# Shaping a minibinder for a bacterial 2',5' RNA ligase family protein

The target is a bacterial protein of the 2',5' RNA ligase family, or possibly one domain of it.

Target sequence: MFEGVCRSFIVFFPTEKVQLEKETEKILSQYCPLCKELACDLHFTICYFSADYETCKKIADEIDSMAQMPSPVEMALDAVKFSYIEAIDKSLFWWDIPKNPEIVSLRSVFLEILKKHDAEIDHEDTWDPHMNICSIPGKTNECALISEFLKEPVKVSFQFLQLSRMLPDNEEDDTFEIVRSWKLSKNN

Starting binder, 67 residues: MSRYLRSQLDFMEENGASPEQLAEARALVALLEALDREGVAPDSPEYIEVEKELRRAANRFKRELEA

Folding the sequences together gives this model.
Amino acid sequence: MFEGVCRSFIVFFPTEKVQLEKETEKILSQYCPLCKELACDLHFTICYFSADYETCKKIADEIDSMAQMPSPVEMALDAVKFSYIEAIDKSLFWWDIPKNPEIVSLRSVFLEILKKHDAEIDHEDTWDPHMNICSIPGKTNECALISEFLKEPVKVSFQFLQLSRMLPDNEEDDTFEIVRSWKLSKNN
Amino acid sequence: MSRYLRSQLDFMEENGASPEQLAEARALVALLEALDREGVAPDSPEYIEVEKELRRAANRFKRELEA
Repeated sequence: MFEGVCRSFIVFFPTEKVQLEKETEKILSQYCPLCKELACDLHFTICYFSADYETCKKIADEIDSMAQMPSPVEMALDAVKFSYIEAIDKSLFWWDIPKNPEIVSLRSVFLEILKKHDAEIDHEDTWDPHMNICSIPGKTNECALISEFLKEPVKVSFQFLQLSRMLPDNEEDDTFEIVRSWKLSKNN
Repeated sequence: MSRYLRSQLDFMEENGASPEQLAEARALVALLEALDREGVAPDSPEYIEVEKELRRAANRFKRELEA
């Protein structure tokens, strides 16, 4: 394990990973044929922070100790969004995550745990929840129009929660260290 | 911008990265600082993608340093 301060995450993974990947790829093939594959496993990060390993462990232990673990997070995804970043010449595509009261409340709970342990939280009031789909080199305008046109939202559930850290000495691929994992279940 | 991300540039400066490598990393740091001033969330897709580019630049330098 790396003991020092790392970029760290509280992150959700989908209950039905393969199904969500298939739905996502179907939409991409219709609107962004240049995007040949997903950039990474689909996930939704609820908190970004920086902390050392011992602090991450204390945060994870406090999450373990919560009087009531959250139920799986459920939502409807109705928008794929697009941005072109000129400075690095890349086009980005992502699922917009609606700020449902449930996830806003859950984020507040996690933020309080992070603050209790003095984790570094950047811009806690400017949260932009999303689920990254892909990035491609260069400019494209093909997906700019789809963000408003999903007539049938994709229903998704996230039952897997993880506290993880990005290792600082990795190559070009991100290498993550998992501090703790939880499989959420419905209360009652 | 997090101390973690700043430390990537600091490491390159302290360990003798080339002028070209430093120019790339400094431009990415300047972009992150501009996103901060505009109130762009550090967890936004655009911010994260620039962050990835900075990490990749630092990792390329680290590989060269180890060679």

The site spans target strands bearing Arg7, Tyr48, Ile85, Leu92, Trp94, His130 and Met166. Around them lie loops carrying Ile88, His123, Trp127, Asp128 and an acid-rich stretch from Asp169 to Asp174.

Every structure and outcome here is computed, with no assay behind it. Each candidate is made by swapping binder residues in the running best, initially the starting design, which the prediction cannot place reliably on the target.

## 1. Asp43→Val and Glu53→Ile

Two binder acids, one in a loop and one in helix 3, become hydrophobic. Neither has known contacts. Might this candidate be expected to bind more poorly?

Result: Yes, poorer binding is expected. Its placement is also uncertain, so contacts offer no explanation. Both swaps are dropped.

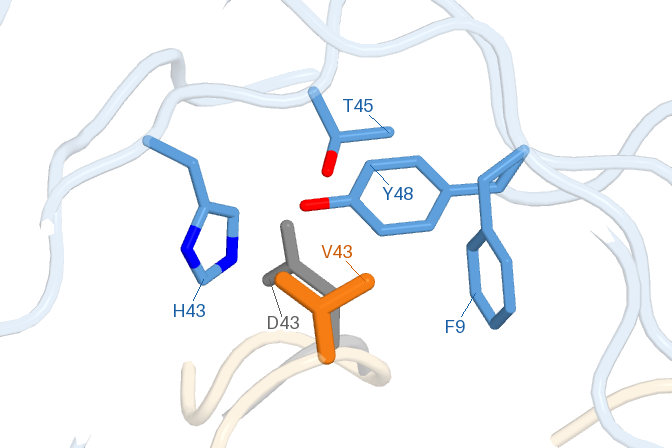
Asp43→Val near target Phe9, His43, Thr45 and Tyr48, with the old binder laid onto the new pose, the old side chain gray, the new one orange and target residues blue. Here and below, any dashes link polar atoms that lie close in one sampled model; the text goes by what most predictions agree on, which may be fewer bonds.

## 2. Arg63→Lys

This swap keeps a positive charge in helix 3, at a position whose partners are unknown. Is the prediction better, worse or a tie?

Result: A tie. The binder still has no dependable placement, so this says little about the position. Arg63 stays.

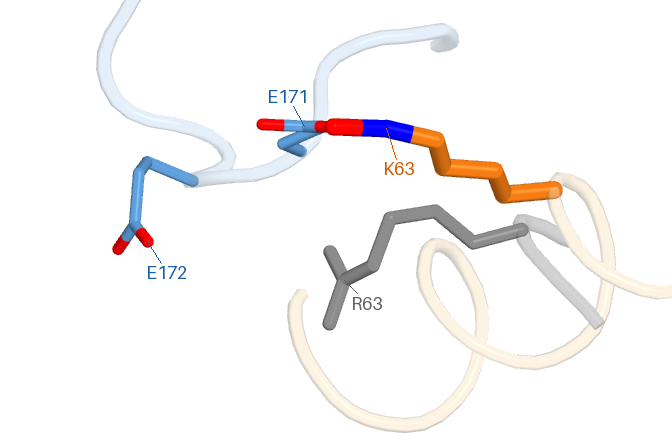
Arg63→Lys with target Glu171 and Glu172.

## 3. Arg56→Gln

Another helix 3 arginine, also without known partners, becomes a shorter, neutral amide. Is this likely to hurt the predicted interaction?

Result: No, it should help. The binder now settles into a definite pose, although Gln56 only brushes target Glu172, too little contact to explain the gain. This candidate becomes the running best.

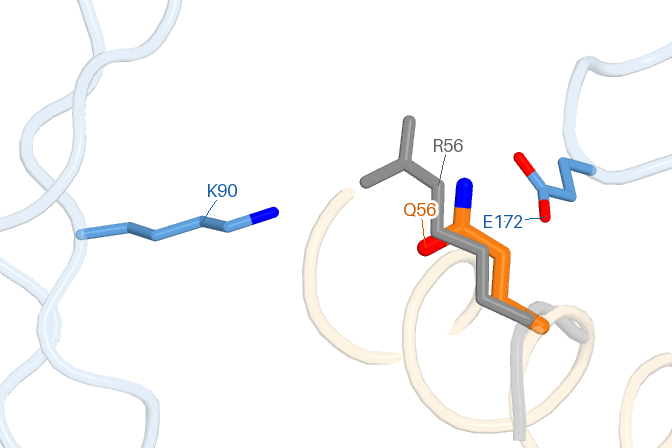
Arg56→Gln with target Lys90 and Glu172.

## 4. Ala27→Gly

Binder Ala27, in helix 2, has no consistent contact with the target. Would the glycine candidate be predicted to bind better or worse than the running best?

Result: Neither; about the same. Gly27 is also out of contact. Glycine tends to destabilize helices, but no cost shows here. Ala27 stays.

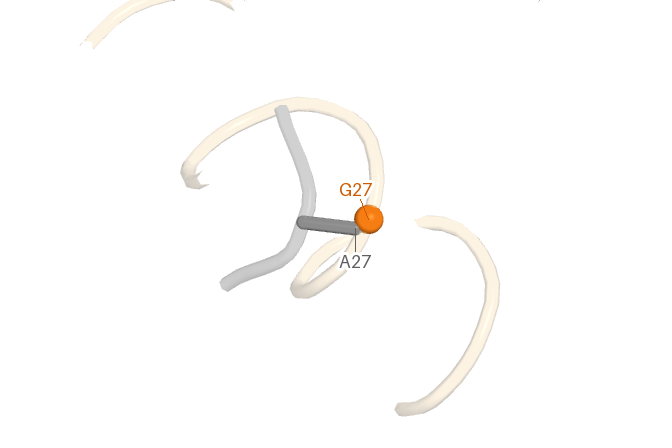
Ala27→Gly, with no target residue close enough to draw.

## 5. Asp43→Asn and Glu49→Gln

Binder Asp43 nestles against target Tyr48, His123 and Trp127. It hydrogen-bonds to Trp127 and the backbone of Asp128, while its own backbone bonds to His130. Binder Glu49 lies against target Ile85, Ile88, Lys90 and Leu92, with a salt bridge to Lys90 and a hydrogen bond to Ser135. Should turning both acids into amides weaken modelled binding?

Result: Yes, far poorer binding is expected, and the pose becomes unreliable. Amides keep the shape but lose the charge and replace an acceptor with a donor, which may disrupt these bonds. Neither swap can be blamed individually, and both are dropped.

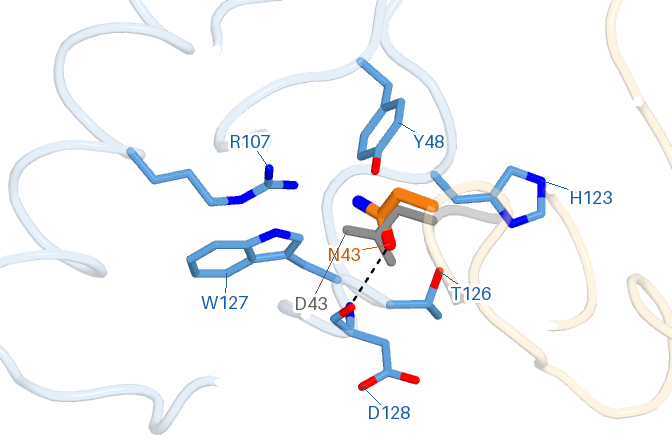
Asp43→Asn with target Tyr48, His123, Trp127 and Asp128.

## 6. Met1→Lys, Ser2→Lys, Ile48→Tyr and Glu49→Tyr

At the binder's N-terminus, Met1 has no regular partner and Ser2 grazes target Glu120 and Asp122. In helix 3, Ile48 rests on target Tyr48, and Glu49 on the patch around target Ile85. Is the prediction better, worse or a tie?

Result: Much worse, with no trustworthy pose. Neighbouring tyrosines may crowd the interface, but the simultaneous swaps leave the cause open. None is kept.

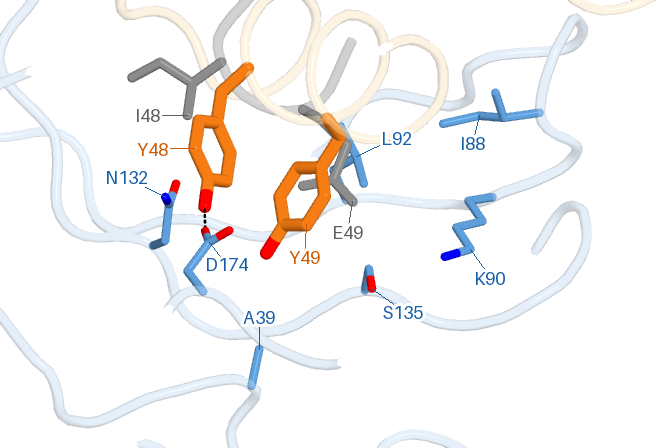
Ile48→Tyr and Glu49→Tyr with target Ile88, Lys90, Leu92 and Ser135.

## 7. Asp43→Tyr

Binder Asp43 hydrogen-bonds to target Trp127, Asp128 and His130. Is an aromatic ring here likely to hurt the predicted interaction?

Result: Yes, it likely hurts badly, and the binder loses its defined placement. This swap isolates position 43, suggesting that a bulky ring cannot stand in for a short carboxylate reaching the target's backbone. Asp43 stays.

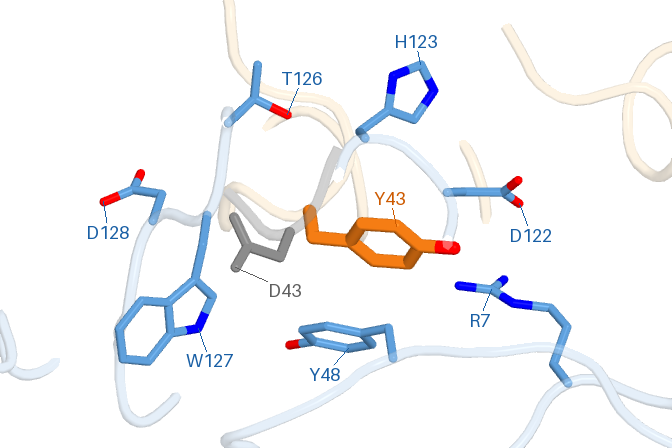
Asp43→Tyr with target Tyr48, His123, Trp127 and Asp128.

## 8. Glu46→Ile

Binder Glu46, early in helix 3, touches target Ser83 and Ile85, hydrogen-bonds to Ser83 and sits near the negative Asp128. Would the isoleucine candidate be modelled to bind better or worse?

Result: Better than the running best, which it replaces. Ile46 still contacts Ser83 and Ile85. Removing the charge repulsion and giving Ile85 a hydrophobic partner probably outweigh the lost hydrogen bond.

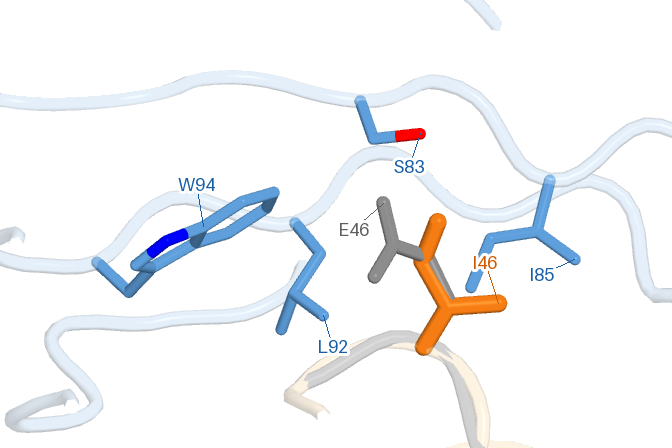
Glu46→Ile with target Ser83, Ile85, Leu92 and Trp94.

## 9. Lys52→Leu

Binder Lys52, in helix 3, makes only glancing contact with target Asp174. Might the leucine candidate be expected to bind more poorly?

Result: Yes, much poorer binding is expected. Leu52 packs against target Met166, but binder Arg55 loses its salt bridge to Asp174, and binder Arg63 loses its contacts with Glu171 and Glu172. The lysine's charge may help hold this acidic loop alongside the helix. Lys52 stays.

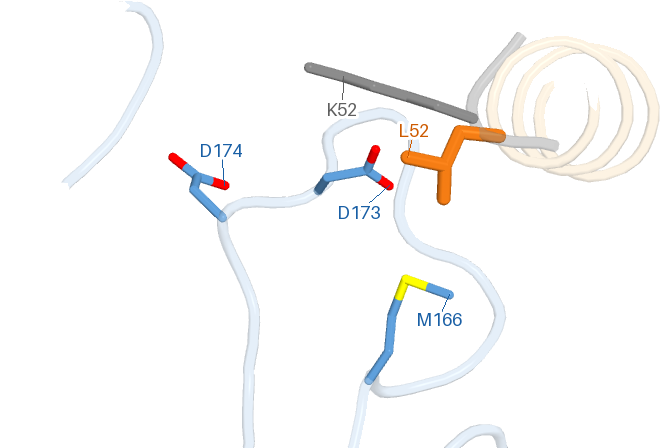
Lys52→Leu with target Met166, Asp173 and Asp174.

## 10. Pro45→Ser

Binder Pro45 begins helix 3 and rests against target Trp94 and His130. Is the prediction for serine better, worse or a tie?

Result: Far worse, and the pose becomes uncertain. Proline offers a compact nonpolar ring to these aromatic side chains and stiffens the start of the helix. Serine probably gives up both advantages. Pro45 stays.

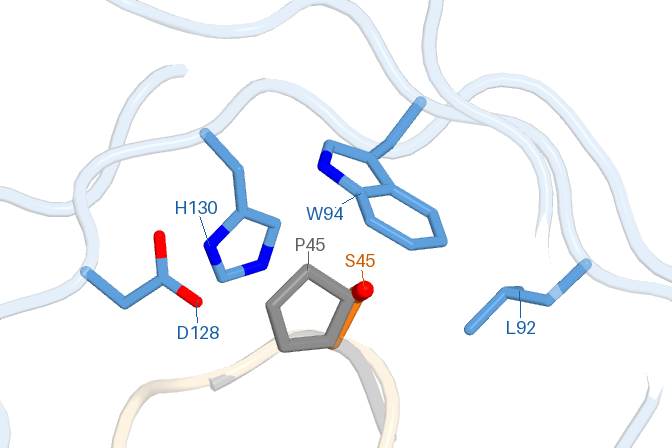
Pro45→Ser with target Leu92, Trp94, Asp128 and His130, the variant laid onto the earlier design's pose.

## 11. Asp43→Lys and Glu49→Thr

Binder Asp43 holds its hydrogen bonds around target Trp127. Binder Glu49 touches target Ile85 and Leu92 and bonds to Lys90 and Ser135. Are these swaps likely to hurt the predicted interaction?

Result: Yes, they likely hurt it. Lys43 touches target Tyr48, Asp122 and His123, but loses the hydrogen bonds and brings positive charge near Arg7. Thr49 reaches only Ile85. Binder Asn59, Arg63 and Glu66 also lose contacts with the acidic loop. Either swap could be responsible, and both are dropped.

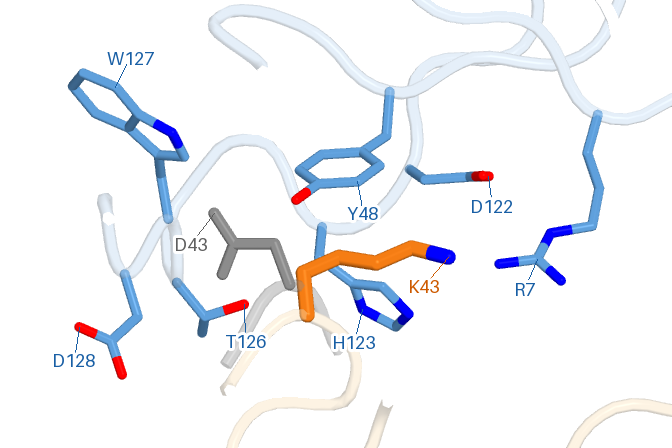
Asp43→Lys with target Arg7, Tyr48, Asp122, His123 and Trp127.

## 12. Gln8→Lys

Binder Gln8, in helix 1, has no lasting target contact. Would the lysine candidate be predicted to bind better or worse?

Result: Neither; about the same. Lys8 finds no partner either. The binder's N-terminal residues gain contacts with target Cys6, Glu120 and Asp122, while its Glu53 and Arg63 lose some, perhaps an even trade. The running best is unchanged.

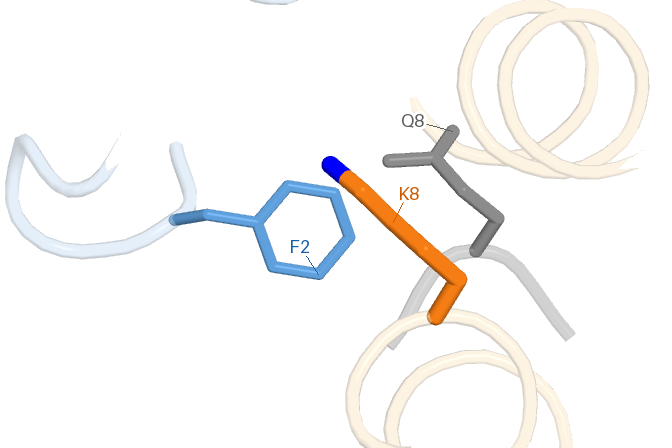
Gln8→Lys with target Phe2.

## 13. Ile48→Leu and Glu53→Ala

Binder Ile48 leans on target Tyr48. Binder Glu53 touches target Ile88 and forms a salt bridge with Lys90. Might this candidate be expected to bind more poorly?

Result: No; it should bind better, and it becomes the running best. Leu48 still meets Tyr48, while Ala53 just grazes Ile88. Both Glu53 and binder Glu49 lose their salt bridges to Lys90, so these appear dispensable. Leucine may fit better and alanine favors helices, but neither swap can claim the gain alone.

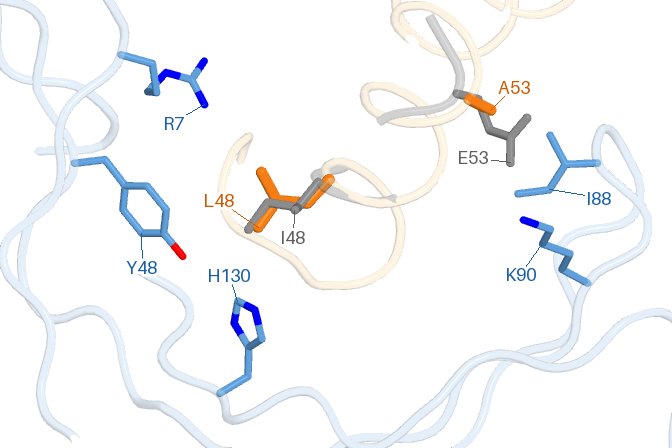
Ile48→Leu and Glu53→Ala with target Tyr48, Ile88 and Lys90.

## 14. Gln8→Lys, Leu31→Ala, Ile46→Val and Glu51→Asp

Binder Gln8 is out of contact, and Leu31, in helix 2, skims target Ile85 and Ala87. Binder Ile46 touches target Ser83 and Ile85, and Glu51 forms a salt bridge with target Arg7. Is the prediction better, worse or a tie?

Result: Better, and all these swaps enter the running best. Lys8 remains free, Ala31 skims Ala87, Val46 keeps Ile85 and Asp51 keeps the salt bridge. Binder Tyr4 gains contact with target Arg7, and Glu49 with Ile88. Shorter side chains may let the binder seat more snugly. Gln8→Lys tied on its own earlier, and the other swaps cannot be separated.

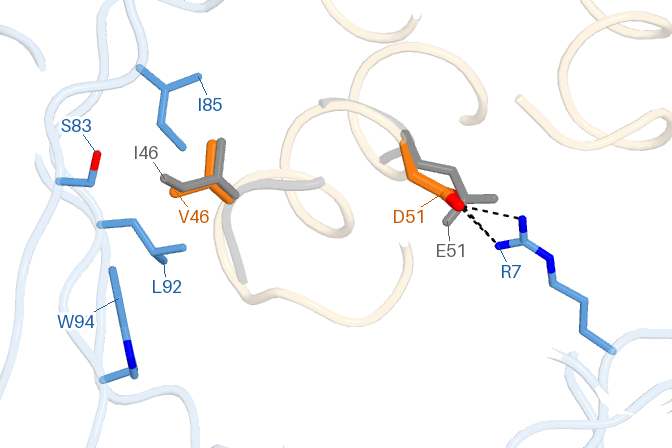
Ile46→Val and Glu51→Asp with target Arg7, Ser83 and Ile85.

## 15. Glu49→Phe

Binder Glu49 now lies against target Ile85, Ile88 and Leu92, all hydrophobic. Is phenylalanine likely to hurt the predicted interaction?

Result: Yes, it likely hurts a great deal. Phe49 keeps those neighbours and adds target Lys90 and Ser135, while binder Lys62 loses target Asn170. The contacts do not fully explain the drop. Since the glutamine, tyrosine and threonine candidates also fared worse, albeit with other swaps, a slim chain with an acidic tip may suit this spot. Glu49 stays.

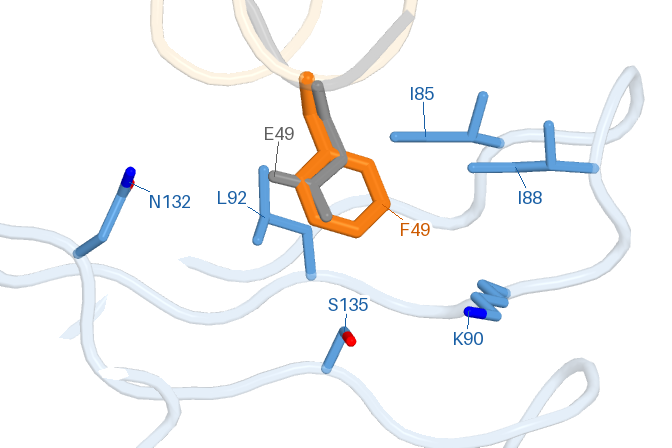
Glu49→Phe with target Ile85, Ile88, Lys90, Leu92 and Ser135.

## 16. Val50→Phe

Binder Val50, in helix 3, lightly touches target Ile85. Would the phenylalanine candidate be modelled to bind better or worse?

Result: Far worse than the running best, with no reliable placement. So slight a contact cannot account for this, though the larger ring may crowd the target or disturb the binder's own packing. Val50 stays.

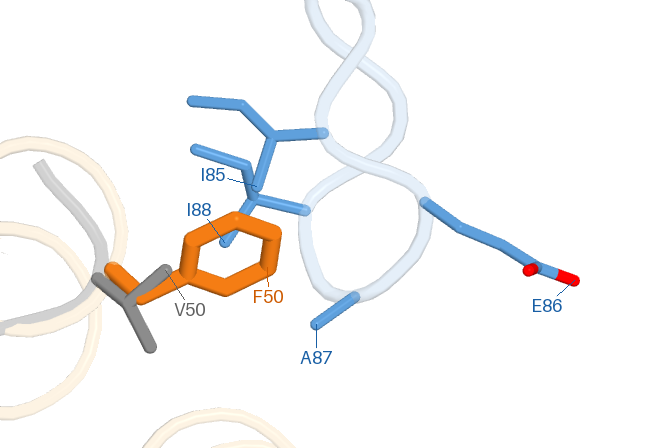
Val50→Phe with target Ile85, Glu86, Ala87 and Ile88, the variant laid onto the earlier design's pose.

## 17. Gln56→Arg and Asn59→Arg

Both binder residues face the target's acidic loop, where Gln56 brushes Asp173 and Asn59 skims Asp169 through Glu172. Might this candidate be expected to bind more poorly?

Result: No; predicted binding is similar. Arg56 forms salt bridges with target Glu172 and Asp173. Arg59 pairs with Asp174 and hydrogen-bonds to the backbone of Glu171 and Glu172. Such exposed bonds may only just repay the cost of shedding water and restraining flexible side chains. Neither swap is kept.

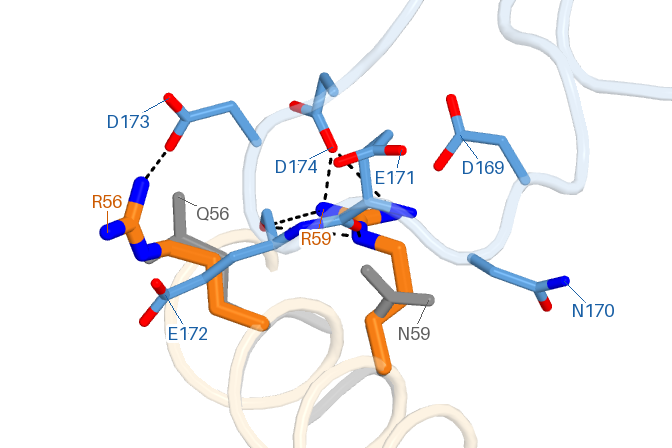
Gln56→Arg and Asn59→Arg with the target loop from Asp169 to Asp174.

## 18. Pro45→Arg

Binder Pro45 still sits against target Trp94 and His130. Is the prediction for arginine better, worse or a tie?

Result: Much worse. Arg45 keeps both neighbours, reaches target Leu92 and hydrogen-bonds to Asn132. Binder Glu49 regains its salt bridge to target Lys90, and Val50 packs against Ile85. The extra contacts do not explain the loss, but small serine and long arginine both fare badly, which points to proline's shape and rigidity. Pro45 stays.

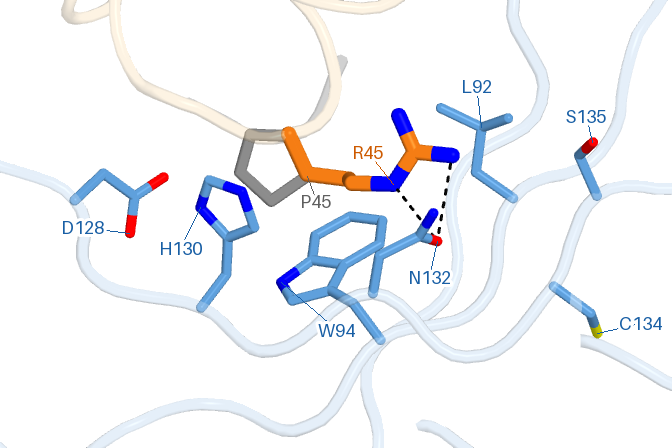
Pro45→Arg with target Leu92, Trp94, His130 and Asn132.

## The best design

Candidate 14 is the best overall, with a confidently modelled interface and far better predicted binding than the start. It carries Gln8→Lys, Leu31→Ala, Glu46→Val (by way of isoleucine), Ile48→Leu, Glu51→Asp, Glu53→Ala and Arg56→Gln.

Final sequence: MSRYLRSKLDFMEENGASPEQLAEARALVAALEALDREGVAPDSPVYLEVDKALRQAANRFKRELEA

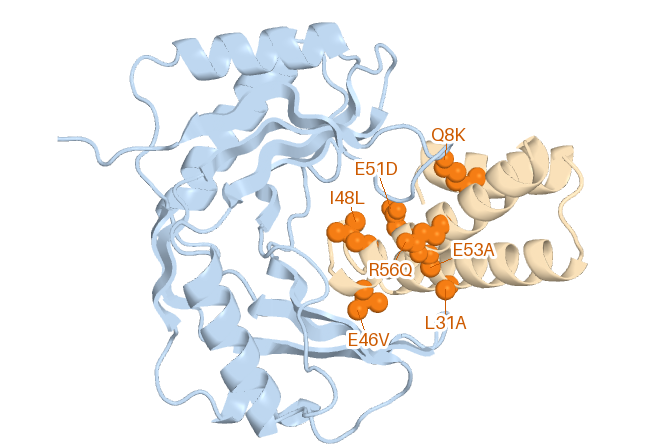
The whole final complex, with the target pale blue, the binder pale orange and side chains that differ from the start as orange spheres.

## What this target wants

The predictions favor an interface carried by helix 3 and the loop before it. Binder Asp43 supplies a short acid that bonds to the backbone of target Asp128, and Pro45 a rigid ring against target Trp94 and His130. They favor valine or isoleucine at binder position 46 against target Ile85, an aliphatic residue at 48 against target Tyr48, and glutamate at 49 along target Ile85, Ile88 and Leu92.

Around that core, the best model pairs an acid at binder position 51 with target Arg7, and binder Arg55 with target Asp174. Lysine is favored over leucine at 52, beside the acidic loop, while alanine suffices at 53.

The predictions argue against replacing binder Asp43 or Pro45, putting aromatic rings at 43, 49 or 50, or restoring glutamate at 46 near target Asp128. Added salt bridges and extra contacts do not by themselves promise better modelled binding.